# Reading an antibody interface on FluC

An arginine sits in a loop between helices of the fluoride-specific ion channel FluC, where both chains of the starting antibody Fv meet it.

Target sequence: MFEKLALVALAGAAGTLARYWLSGVVYEVAGRDFPWGTAVVNILGCFLFGLVWELGGERMLLRTESRLVLLTGFMGAFTTFSTFIFESSAFLEDGRILPALANVGFQTVLGFAAMFGGLLLGRLL

Starting design: VH: EVQLVESGGGLVQPGGSLRLSCAASGFIFSYRNMNWVRQAPGKGLEWVGEIKDKANGDTTHYAESVKGRFTISRDDSKNSLYLQMNSLKTEDTAVYYCARTGHYFGNPGYQPSGLDPWGQGTTVTVSS VL: DIVMTQTPLSLSVTPGQPASISCKSSQSLVDSYGYTYLNWVLQKPGQSPQRLIYEASFRDSGVPDRFSGSGSGTDFTLKISRVEAEDVGVYYCMQSLSGPTFGQGTKLEIK

Computed backbone of the complex, before any changes:
């Protein structure tokens, strides 16, 4: 019990730091006109979630405890819905409806594509 | 479309007073910091002051050259920014612009940065 | 107050040639989160100012790719790879780390 919770907590901390670092790098490279940092971490997170899920499922390459730590712990902190919504709402507050819809649409569509890509790659490995 | 339209400029004698207005549209005015910037004839741009958004209590900050003489206020119900100018000097002759504090995305969420958009400006002439 | 110093103050350029404007601040414009609070602003003749470059190097929406910004800390540069007639105006650097302050402006003219 305690060891499982500790591993989930440590994975969550690592996921938070990974999101912070990766989104920061993306903002330095891509600019700050659009929330590219959040988009990249969310889309990448969808891909990795699908991969980890498939590796632990039919392929039996990961144990159930490892899937809990990685998916609930790490991926739970690595992606962010609240920041995604906050940034979309910022466009709406500025009267910029089209960028708000674009952010929601792009992340949703590419999130699905990335998830299916991760699942597919997991099946091939 | 985001628009800022200044009004209230005119001719005034030294020591006089004048009140400028800026009508805002196309965004949620109460959420945004607003600024006044001026430009003397043939000169560069000079920031006059700012007023914070409603969440930050509408607090104001001024350039040293206008402290004690100018007062910035806002009326969020009318989407309007005001500049009350008292004890005017000939050095205050300028085109006055209102400008919204811009913002950019980052960690966390986003940060205020720069001025965007700018209004068309209103001319204040202080002369005897 | 953060002092912004631009050089040159006037620039006369043959159309199609490059132009370069330098801006120096009296202190670093980078905050503790790594954001750089330098902007470039253009005022075309008879118009109000408009933002060109934010965070030292990123073009605003609709700004042609012949404009580029670079630099960090206290030293910044705006470059125009091929000057066109529509680029005429006064270019200002502006810091927004504290109460905004502007450089003196650089007037760009066509020879």
């Amino acid at each position: 019990m305690f060891e499982k919770l500790a591993l989930v907590a440590l994975a969550g901390a690592a996921g938070t730091l990974a999101r912070y670092w990766l989104s920061g790098v993306v903002y330095e490279v891509a600019g700050r006109d659009f929330p590219w940092g959040t988009a990249v971490v969310n889309i990448l997170g969808c891909f990795l979630f699908g991969l980890v899920w498939e590796l632990g499922g039919e392929r039996m390459l990961l144990r159930t405890e490892s899937r809990l730590v990685l998916l609930t712990g790490f991926m739970g902190a690595f992606t962010t819905f609240s920041t995604f919504i906050f940034e979309s709402s910022a466009f709406l507050e500025d009267g910029r409806i089209l960028p708000a819809l674009a952010n929601v649409g792009f992340q949703t569509v590419l999130g699905f594509a990335a998830m299916f890509g991760g699942l597919l790659l997991g099946r091939l490995l | 479309e985001v628009q800022l339209v200044e009004s209230g400029g005119g001719l005034v004698q030294p020591g006089g007073s004048l009140r400028l207005s800026c009508a805002a549209s196309g965004f949620i005015f109460s959420y945004r910091n607003m600024n006044w910037v001026r430009q003397a004839p043939g000169k560069g741009l000079e920031w006059v002051g700012e007023i914070k958004d409603k969440a930050n209590g509408d607090t104001t900050h001024y350039a040293e050259s206008v402290k004690g003489r100018f007062t910035i206020s806002r009326d969020d119900s009318k989407n309007s920014l005001y500049l009350q100018m008292n004890s005017l000097k000939t050095e205050d002759t300028a085109v006055y612009y209102c400008a919204r504090t811009g913002h950019y995305f980052g960690n966390p969420g986003y940060q205020p940065s720069g001025l965007d958009p700018w209004g068309q400006g209103t001319t204040v002439t202080v002369s005897s | 107050d953060i002092v912004m110093t631009q050089t040159p103050l006037s620039l006369s350029v043959t159309p199609g040639q490059p132009a370069s404007i330098s801006c120096k601040s009296s202190q670093s414009l980078v905050d503790s989160y790594g954001y750089t609070y330098l902007n470039w602003v253009l005022q075309k003749p008879g118009q109000s100012p408009q933002r060109l470059i934010y965070e030292a190097s990123f073009r605003d929406s609709g700004v042609p790719d012949r404009f580029s910004g670079s630099g960090s800390g206290t030293d910044f540069t705006l470059k125009i790879s091929r000057v066109e007639a529509e680029d005429v105006g006064v270019y200002y650097c502006m810091q927004s780390l504290s109460g905004p302050t502007f450089g003196q402006g650089t007037k760009l003219e066509i020879k």

However believable, the structures and binding effects here are computed, not measured. Binder residues carry HC (heavy chain) or LC (light chain) and are numbered sequentially along each chain; unprefixed residues belong to FluC. Each mutant is made from, and compared with, the best design so far, called the template.

## Mutant 1

HC Ile28 contacts Glu93, HC Tyr104 lies against Arg32, HC Tyr110 rests on Phe86 and Ala90, and HC Gln111 has no lasting contact. HC p.Ile28Thr/p.Tyr104Leu/p.Tyr110Arg/p.Gln111Ile: keep or toss?

Result: Keep; predicted binding improves, and this becomes the template. The old contacts persist, and HC Arg110 adds salt bridges to Glu93 and Asp94. Charge pairing probably helps, though no substitution is tested alone.

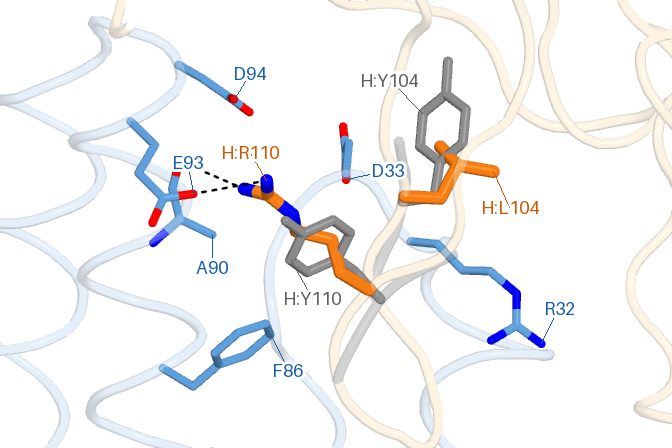
HC p.Tyr104Leu/p.Tyr110Arg (old side chains gray, new orange) with target Arg32, Phe86, Glu93 and Asp94 (blue). The close-ups each come from a single predicted structure, whose polar contacts are dashed; the text counts only contacts that most of the models share.

## Mutant 2

In CDR-H1, HC Tyr31 leans on Glu93, while HC Asn33 has no regular target partner. Is HC p.Tyr31Ser/p.Asn33Ser going to bind worse?

Result: No, better, by prediction, and both serines join the template. HC Ser31 only grazes Glu93 and nothing new forms, so contacts do not explain the gain.

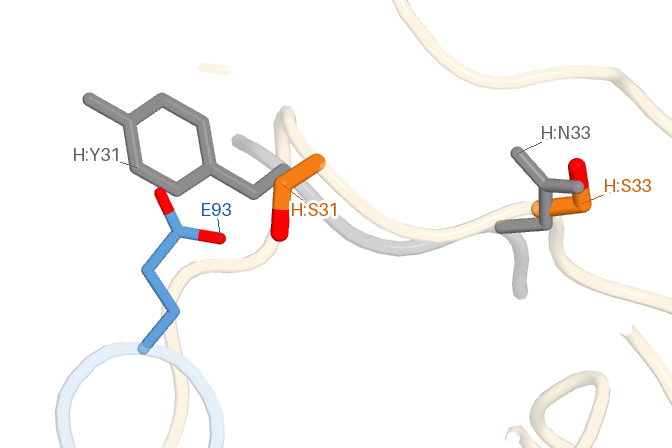
HC p.Tyr31Ser/p.Asn33Ser with target Glu93.

## Mutant 3

HC Phe105, in CDR-H3, nestles among Tyr27, loop residues Arg32 to Pro35, Glu87 and Phe91. HC Gly26 grazes Asp94 and Gly95, LC Tyr33 brushes Tyr20, and LC Tyr35 flanks Arg32. Does HC p.Gly26Leu/p.Phe105Tyr with LC p.Tyr33His/p.Tyr35His gain or lose affinity?

Result: It loses predicted affinity. LC His35 hydrogen-bonds to Arg32, but HC Tyr105 shifts toward Asp94 and Arg96, and HC Asn107 lets go of Tyr20 and Ser23. This CDR-H3 rearrangement may be responsible.

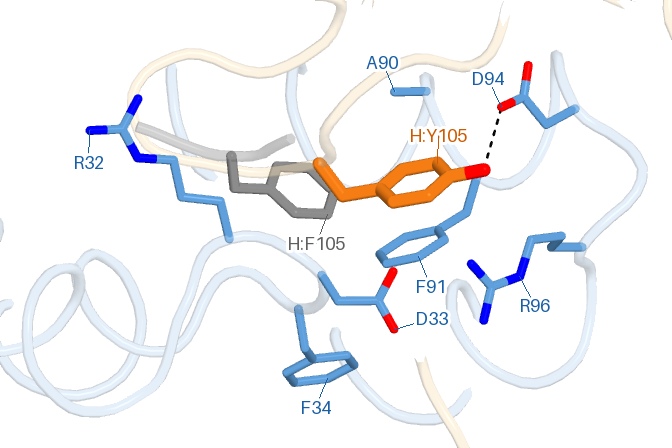
HC p.Phe105Tyr with target Phe91, Asp94 and Arg96.

## Mutant 4

HC Ser31 skims Glu93, and HC Phe105 fills the pocket between the target's loop and helices. Would HC p.Ser31Gly/p.Phe105His hurt the binder's grip?

Result: Yes, it is expected to weaken binding greatly. No reliable bound structure emerges. Smaller, more polar histidine may fill the pocket poorly, and glycine may loosen CDR-H1.

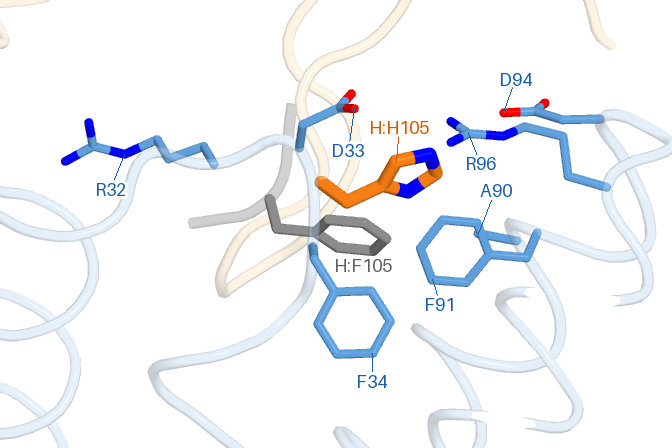
HC p.Phe105His with target Arg32, Phe34 and Phe91.

## Mutant 5

HC Phe105 occupies its pocket, while framework residue LC Tyr54 lies against Arg32 and hydrogen-bonds to its backbone. How does HC p.Phe105Tyr with LC p.Tyr54Arg affect the bound state?

Result: The modelled bound state is strongly destabilised, and its geometry is uncertain. Placing another positive charge beside Arg32 is a plausible cause.

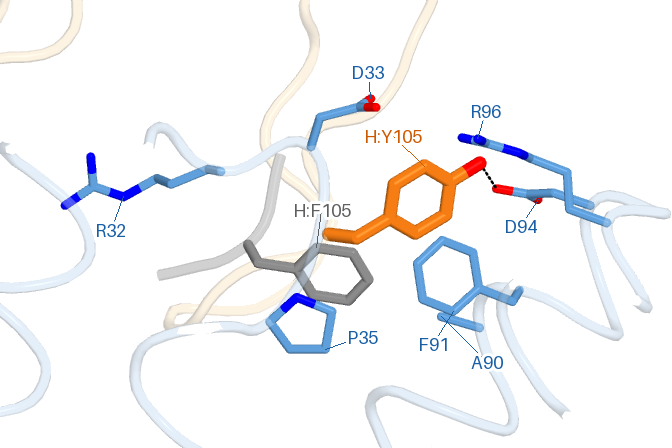
HC p.Phe105Tyr with target Arg32, Pro35 and Phe91.

## Mutant 6

LC Tyr33 brushes Tyr20; HC His103, LC Ser98 and LC Gly99 make no lasting target contact in the template. HC p.His103Leu with LC p.Tyr33Asp/p.Ser98Glu/p.Gly99Pro: keep or toss?

Result: Keep; predicted binding improves greatly, giving a new template. None of the new residues steadily touches FluC. HC Ile111 now rests against Arg32, while LC Glu55 loses its packing there but retains its salt bridge. Contacts hardly explain such a gain; the loops may be better shaped for binding.

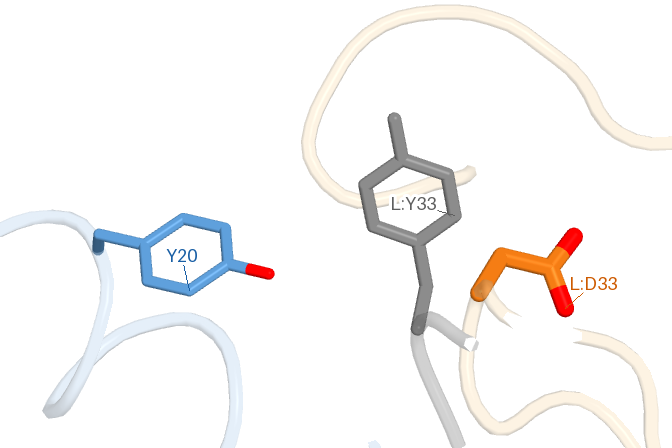
LC p.Tyr33Asp with target Tyr20.

## Mutant 7

HC Gly26 skims Asp94 and Gly95, HC Ile111 and LC Glu55 hold Arg32, and LC Phe58 covers Glu28 and Gly31. Is HC p.Gly26Leu/p.Ile111Tyr with LC p.Glu55Trp/p.Phe58Tyr going to bind worse?

Result: Yes, far worse in the prediction, which finds no dependable placement. Bulky rings may crowd Arg32 just as it loses its acidic partner.

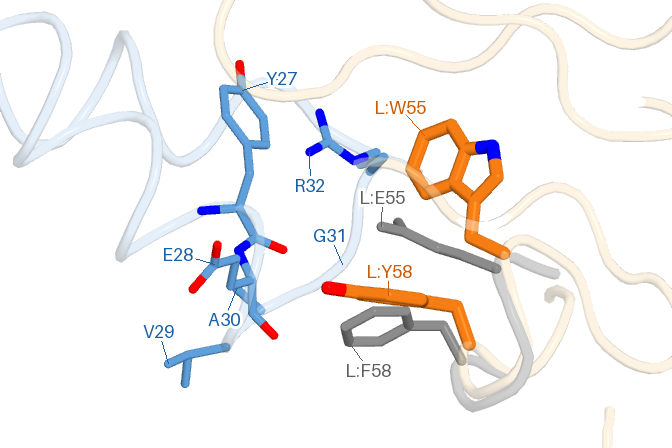
LC p.Glu55Trp/p.Phe58Tyr, laid onto the template's pose, with target Glu28, Gly31 and Arg32.

## Mutant 8

HC Ser31 grazes Glu93, HC Asn107 hydrogen-bonds to Ser23 and the Tyr20 backbone, HC Arg110 pairs with Glu93 and Asp94, and HC Ile111 abuts Arg32. Does HC p.Ser31Tyr/p.Asn107Gly/p.Arg110Tyr/p.Ile111Glu gain or lose affinity?

Result: It loses much of its predicted affinity. HC Tyr31 meets Glu93 and HC Arg100 pairs with Asp94, but HC Gly107 disengages, HC Tyr110 keeps only the packing, and HC Glu111 scarcely reaches Arg32. The lost polar anchors probably outweigh the gains.

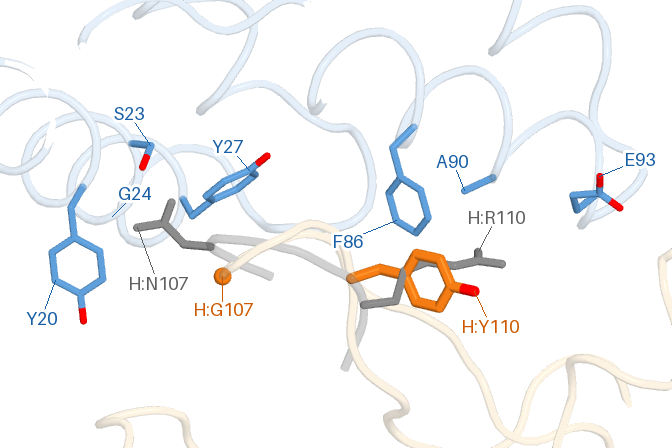
HC p.Asn107Gly/p.Arg110Tyr with target Tyr20, Ser23, Phe86 and Glu93.

## Mutant 9

In CDR-L2, LC Glu55 forms a salt bridge with Arg32, and LC Ser61 has no steady partner. Would LC p.Glu55Tyr/p.Ser61Lys hurt the binder's grip?

Result: Yes, computed binding weakens sharply. LC Tyr55 lies against Arg32, LC Lys61 approaches the like-charged Arg96, and several CDR-H3 contacts lapse. A new hydrogen bond from LC Tyr35 to Arg32 apparently cannot offset the poorer charge match.

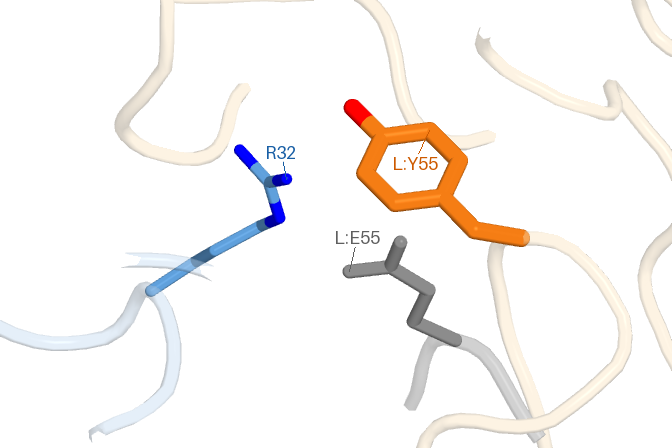
LC p.Glu55Tyr with target Arg32.

## Mutant 10

LC Glu55 pairs with Arg32, and LC Phe58 rests on Glu28 and Gly31. How would you characterise the impact of LC p.Glu55Trp/p.Phe58Asn on the bound state?

Result: It is predicted to be strongly destabilised, with no trustworthy structure to inspect. Removing both a salt bridge and an aromatic surface likely undermines the hold of CDR-L2.

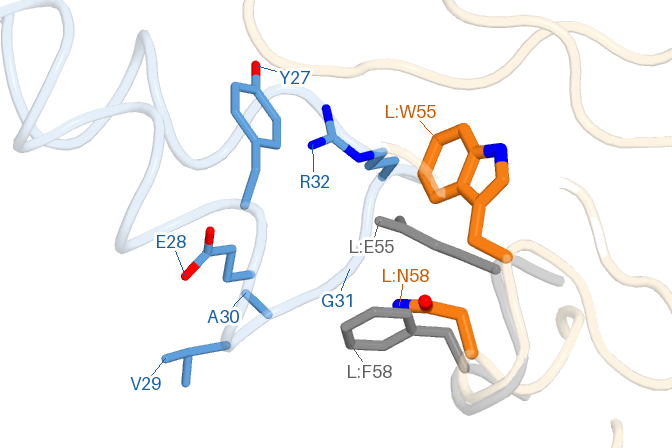
LC p.Glu55Trp/p.Phe58Asn, laid onto the template's pose, with target Glu28, Gly31 and Arg32.

## Mutant 11

The pocket around HC Phe105 includes Asp33 and Glu87; LC Ser61 makes no lasting contact. HC p.Phe105Glu with LC p.Ser61Arg: keep or toss?

Result: Toss; predicted binding worsens greatly, and the binder's position is unclear. A carboxylate probably suits this aromatic, acidic pocket badly, although LC Arg61 may contribute.

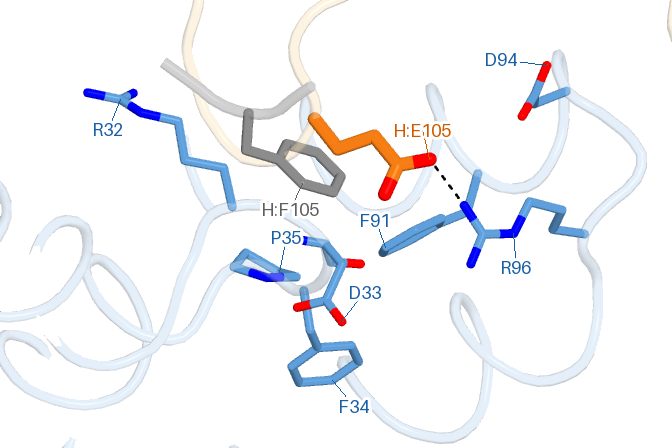
HC p.Phe105Glu with target Asp33, Phe34 and Phe91.

## Mutant 12

HC Gly26 brushes Asp94 and Gly95, HC Thr28 shares a backbone hydrogen bond with Glu93, HC Phe105 fills the pocket, and LC Asp60 lacks a steady contact. Is HC p.Gly26Tyr/p.Thr28Lys/p.Phe105Tyr with LC p.Asp60Phe going to bind worse?

Result: No, about equally, by prediction, so the template stays. HC Tyr105 remains seated, unlike in mutant 3, and hydrogen-bonds to the Glu87 backbone. HC Lys28 adds a salt bridge to Glu93, but LC Arg51 nears Arg96. Gains and costs may cancel, and tyrosine's fit seems to depend on context.

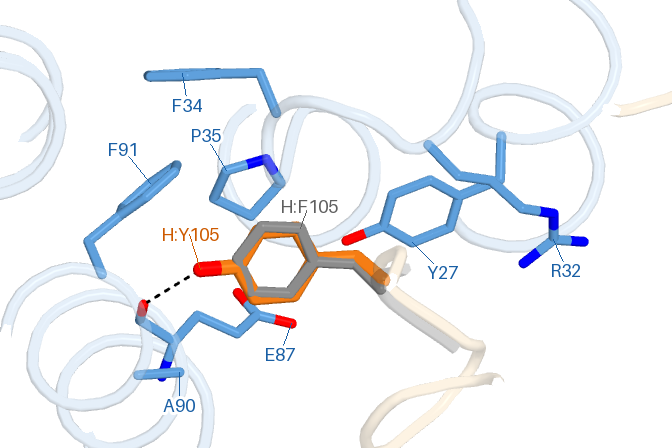
HC p.Phe105Tyr with target Tyr27, Glu87 and Phe91.

## Mutant 13

HC Gly26 skims Asp94 and Gly95, HC Phe27 presses on Asp94, HC Phe105 sits in the pocket, and HC Arg110 bridges Glu93 and Asp94. Does HC p.Gly26Asp/p.Phe27Asp/p.Phe105Trp/p.Arg110Ile gain or lose affinity?

Result: Its computed affinity falls steeply. HC Trp105 keeps most pocket contacts, but HC Asp27 disengages, HC Ile110 cannot form salt bridges, and HC Thr28 loses its backbone bond. Adding acids while removing a base probably clashes with this acidic patch.

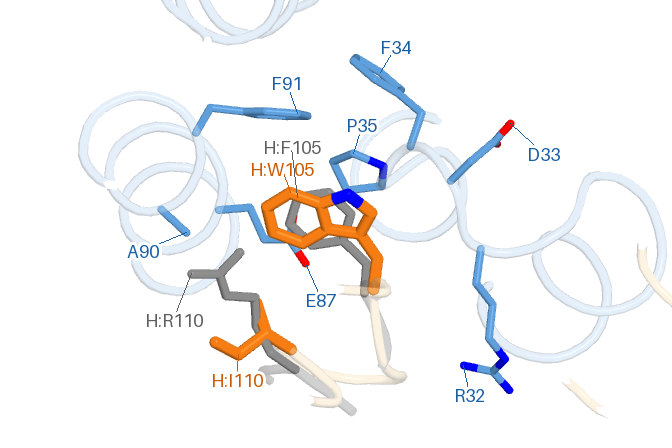
HC p.Phe105Trp/p.Arg110Ile with target Phe34, Glu87, Ala90 and Phe91.

## Mutant 14

LC Tyr54 hydrogen-bonds to the backbone of Arg32 and Asp33, and LC Glu55 pairs with Arg32. Would LC p.Tyr54Arg/p.Glu55Asp hurt the binder's grip?

Result: Yes, modelled binding weakens greatly. LC Arg54 gains a salt bridge to Asp33 but forfeits the backbone bonds, and LC Asp55 makes no lasting contact. Aspartate may be too short to reach Arg32.

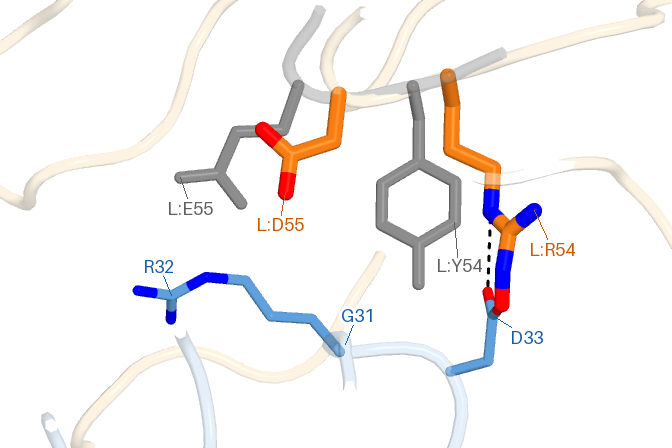
LC p.Tyr54Arg/p.Glu55Asp with target Gly31, Arg32 and Asp33.

## Mutant 15

LC Tyr35, in CDR-L1, flanks Arg32, while LC Ser61 has no regular partner. What does LC p.Tyr35Trp/p.Ser61Tyr do to the bound state?

Result: The computed bound state is destabilised. LC Trp35 still meets Arg32, but HC Ile111 no longer does, and LC Tyr54 loses its bond to the Asp33 backbone. The larger ring may disturb a snug fit.

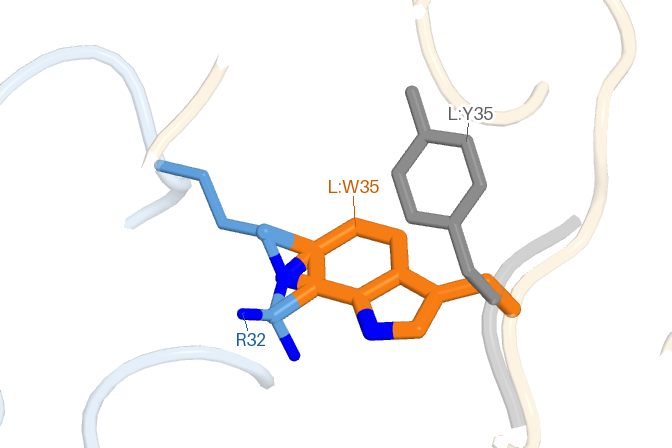
LC p.Tyr35Trp with target Arg32.

## Mutant 16

HC Gly106 lightly touches Tyr27, Arg32 and Glu87, and LC Tyr54 hydrogen-bonds to the target loop's backbone. HC p.Gly106Asp with LC p.Tyr54Phe: keep or toss?

Result: Toss; predicted binding worsens. LC Phe54 retains only its packing against Asp33, and HC Asp106 gains nothing. The missing hydroxyl is a likely cause, though an acid near Glu87 may also hurt.

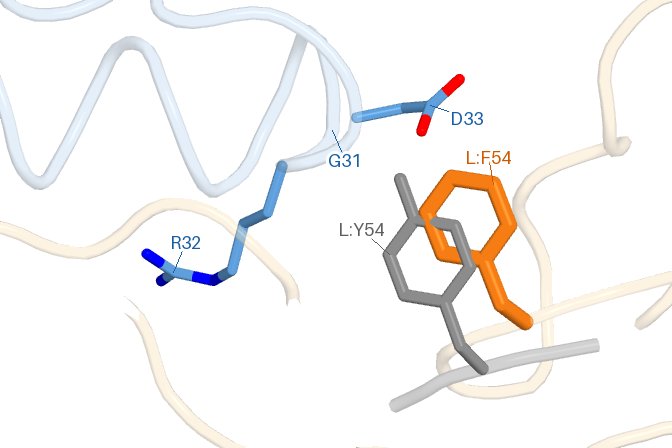
LC p.Tyr54Phe with target Gly31, Arg32 and Asp33.

## What FluC wants from a binder

The best design is mutant 6, which includes the substitutions of mutants 1 and 2 and is predicted to bind far better than the start, with a confidently modelled interface.

Final design: VH: EVQLVESGGGLVQPGGSLRLSCAASGFTFSSRSMNWVRQAPGKGLEWVGEIKDKANGDTTHYAESVKGRFTISRDDSKNSLYLQMNSLKTEDTAVYYCARTGLLFGNPGRIPSGLDPWGQGTTVTVSS VL: DIVMTQTPLSLSVTPGQPASISCKSSQSLVDSDGYTYLNWVLQKPGQSPQRLIYEASFRDSGVPDRFSGSGSGTDFTLKISRVEAEDVGVYYCMQSLEPPTFGQGTKLEIK

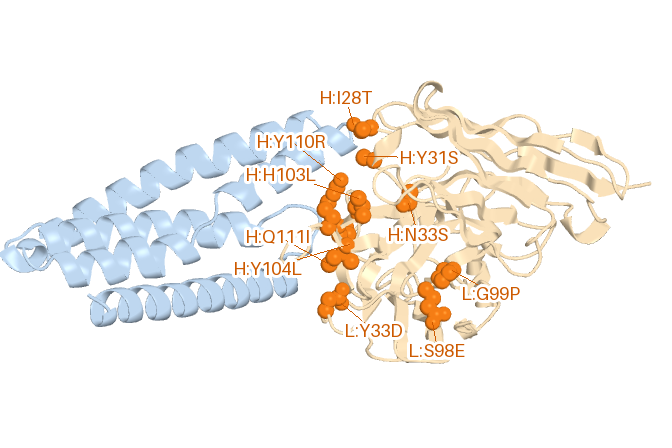
The final complex, target pale blue and binder pale orange, with side chains that differ from the start as orange spheres.

The predictions favor surrounding Arg32 with a long acid at LC Glu55, a hydroxyl-bearing ring at LC Tyr54, and close packing from LC Tyr35, HC Leu104 and HC Ile111. They favor aromatic rings at HC Phe105, in the pocket, and LC Phe58, over Glu28 and Gly31. On the helices, they favor a hydrogen-bonding side chain at HC Asn107 and positive charge from HC Arg110 and HC Arg32 at the Glu93–Asp94 patch, supported by HC Phe27 and the HC Thr28 backbone.

Because substitutions come in groups, individual roles remain inferences. Still, the predictions argue against histidine or glutamate in the pocket, replacing LC Tyr54 or LC Glu55, enlarging the side chains around Arg32, and setting like charges beside Asp94 or Arg96.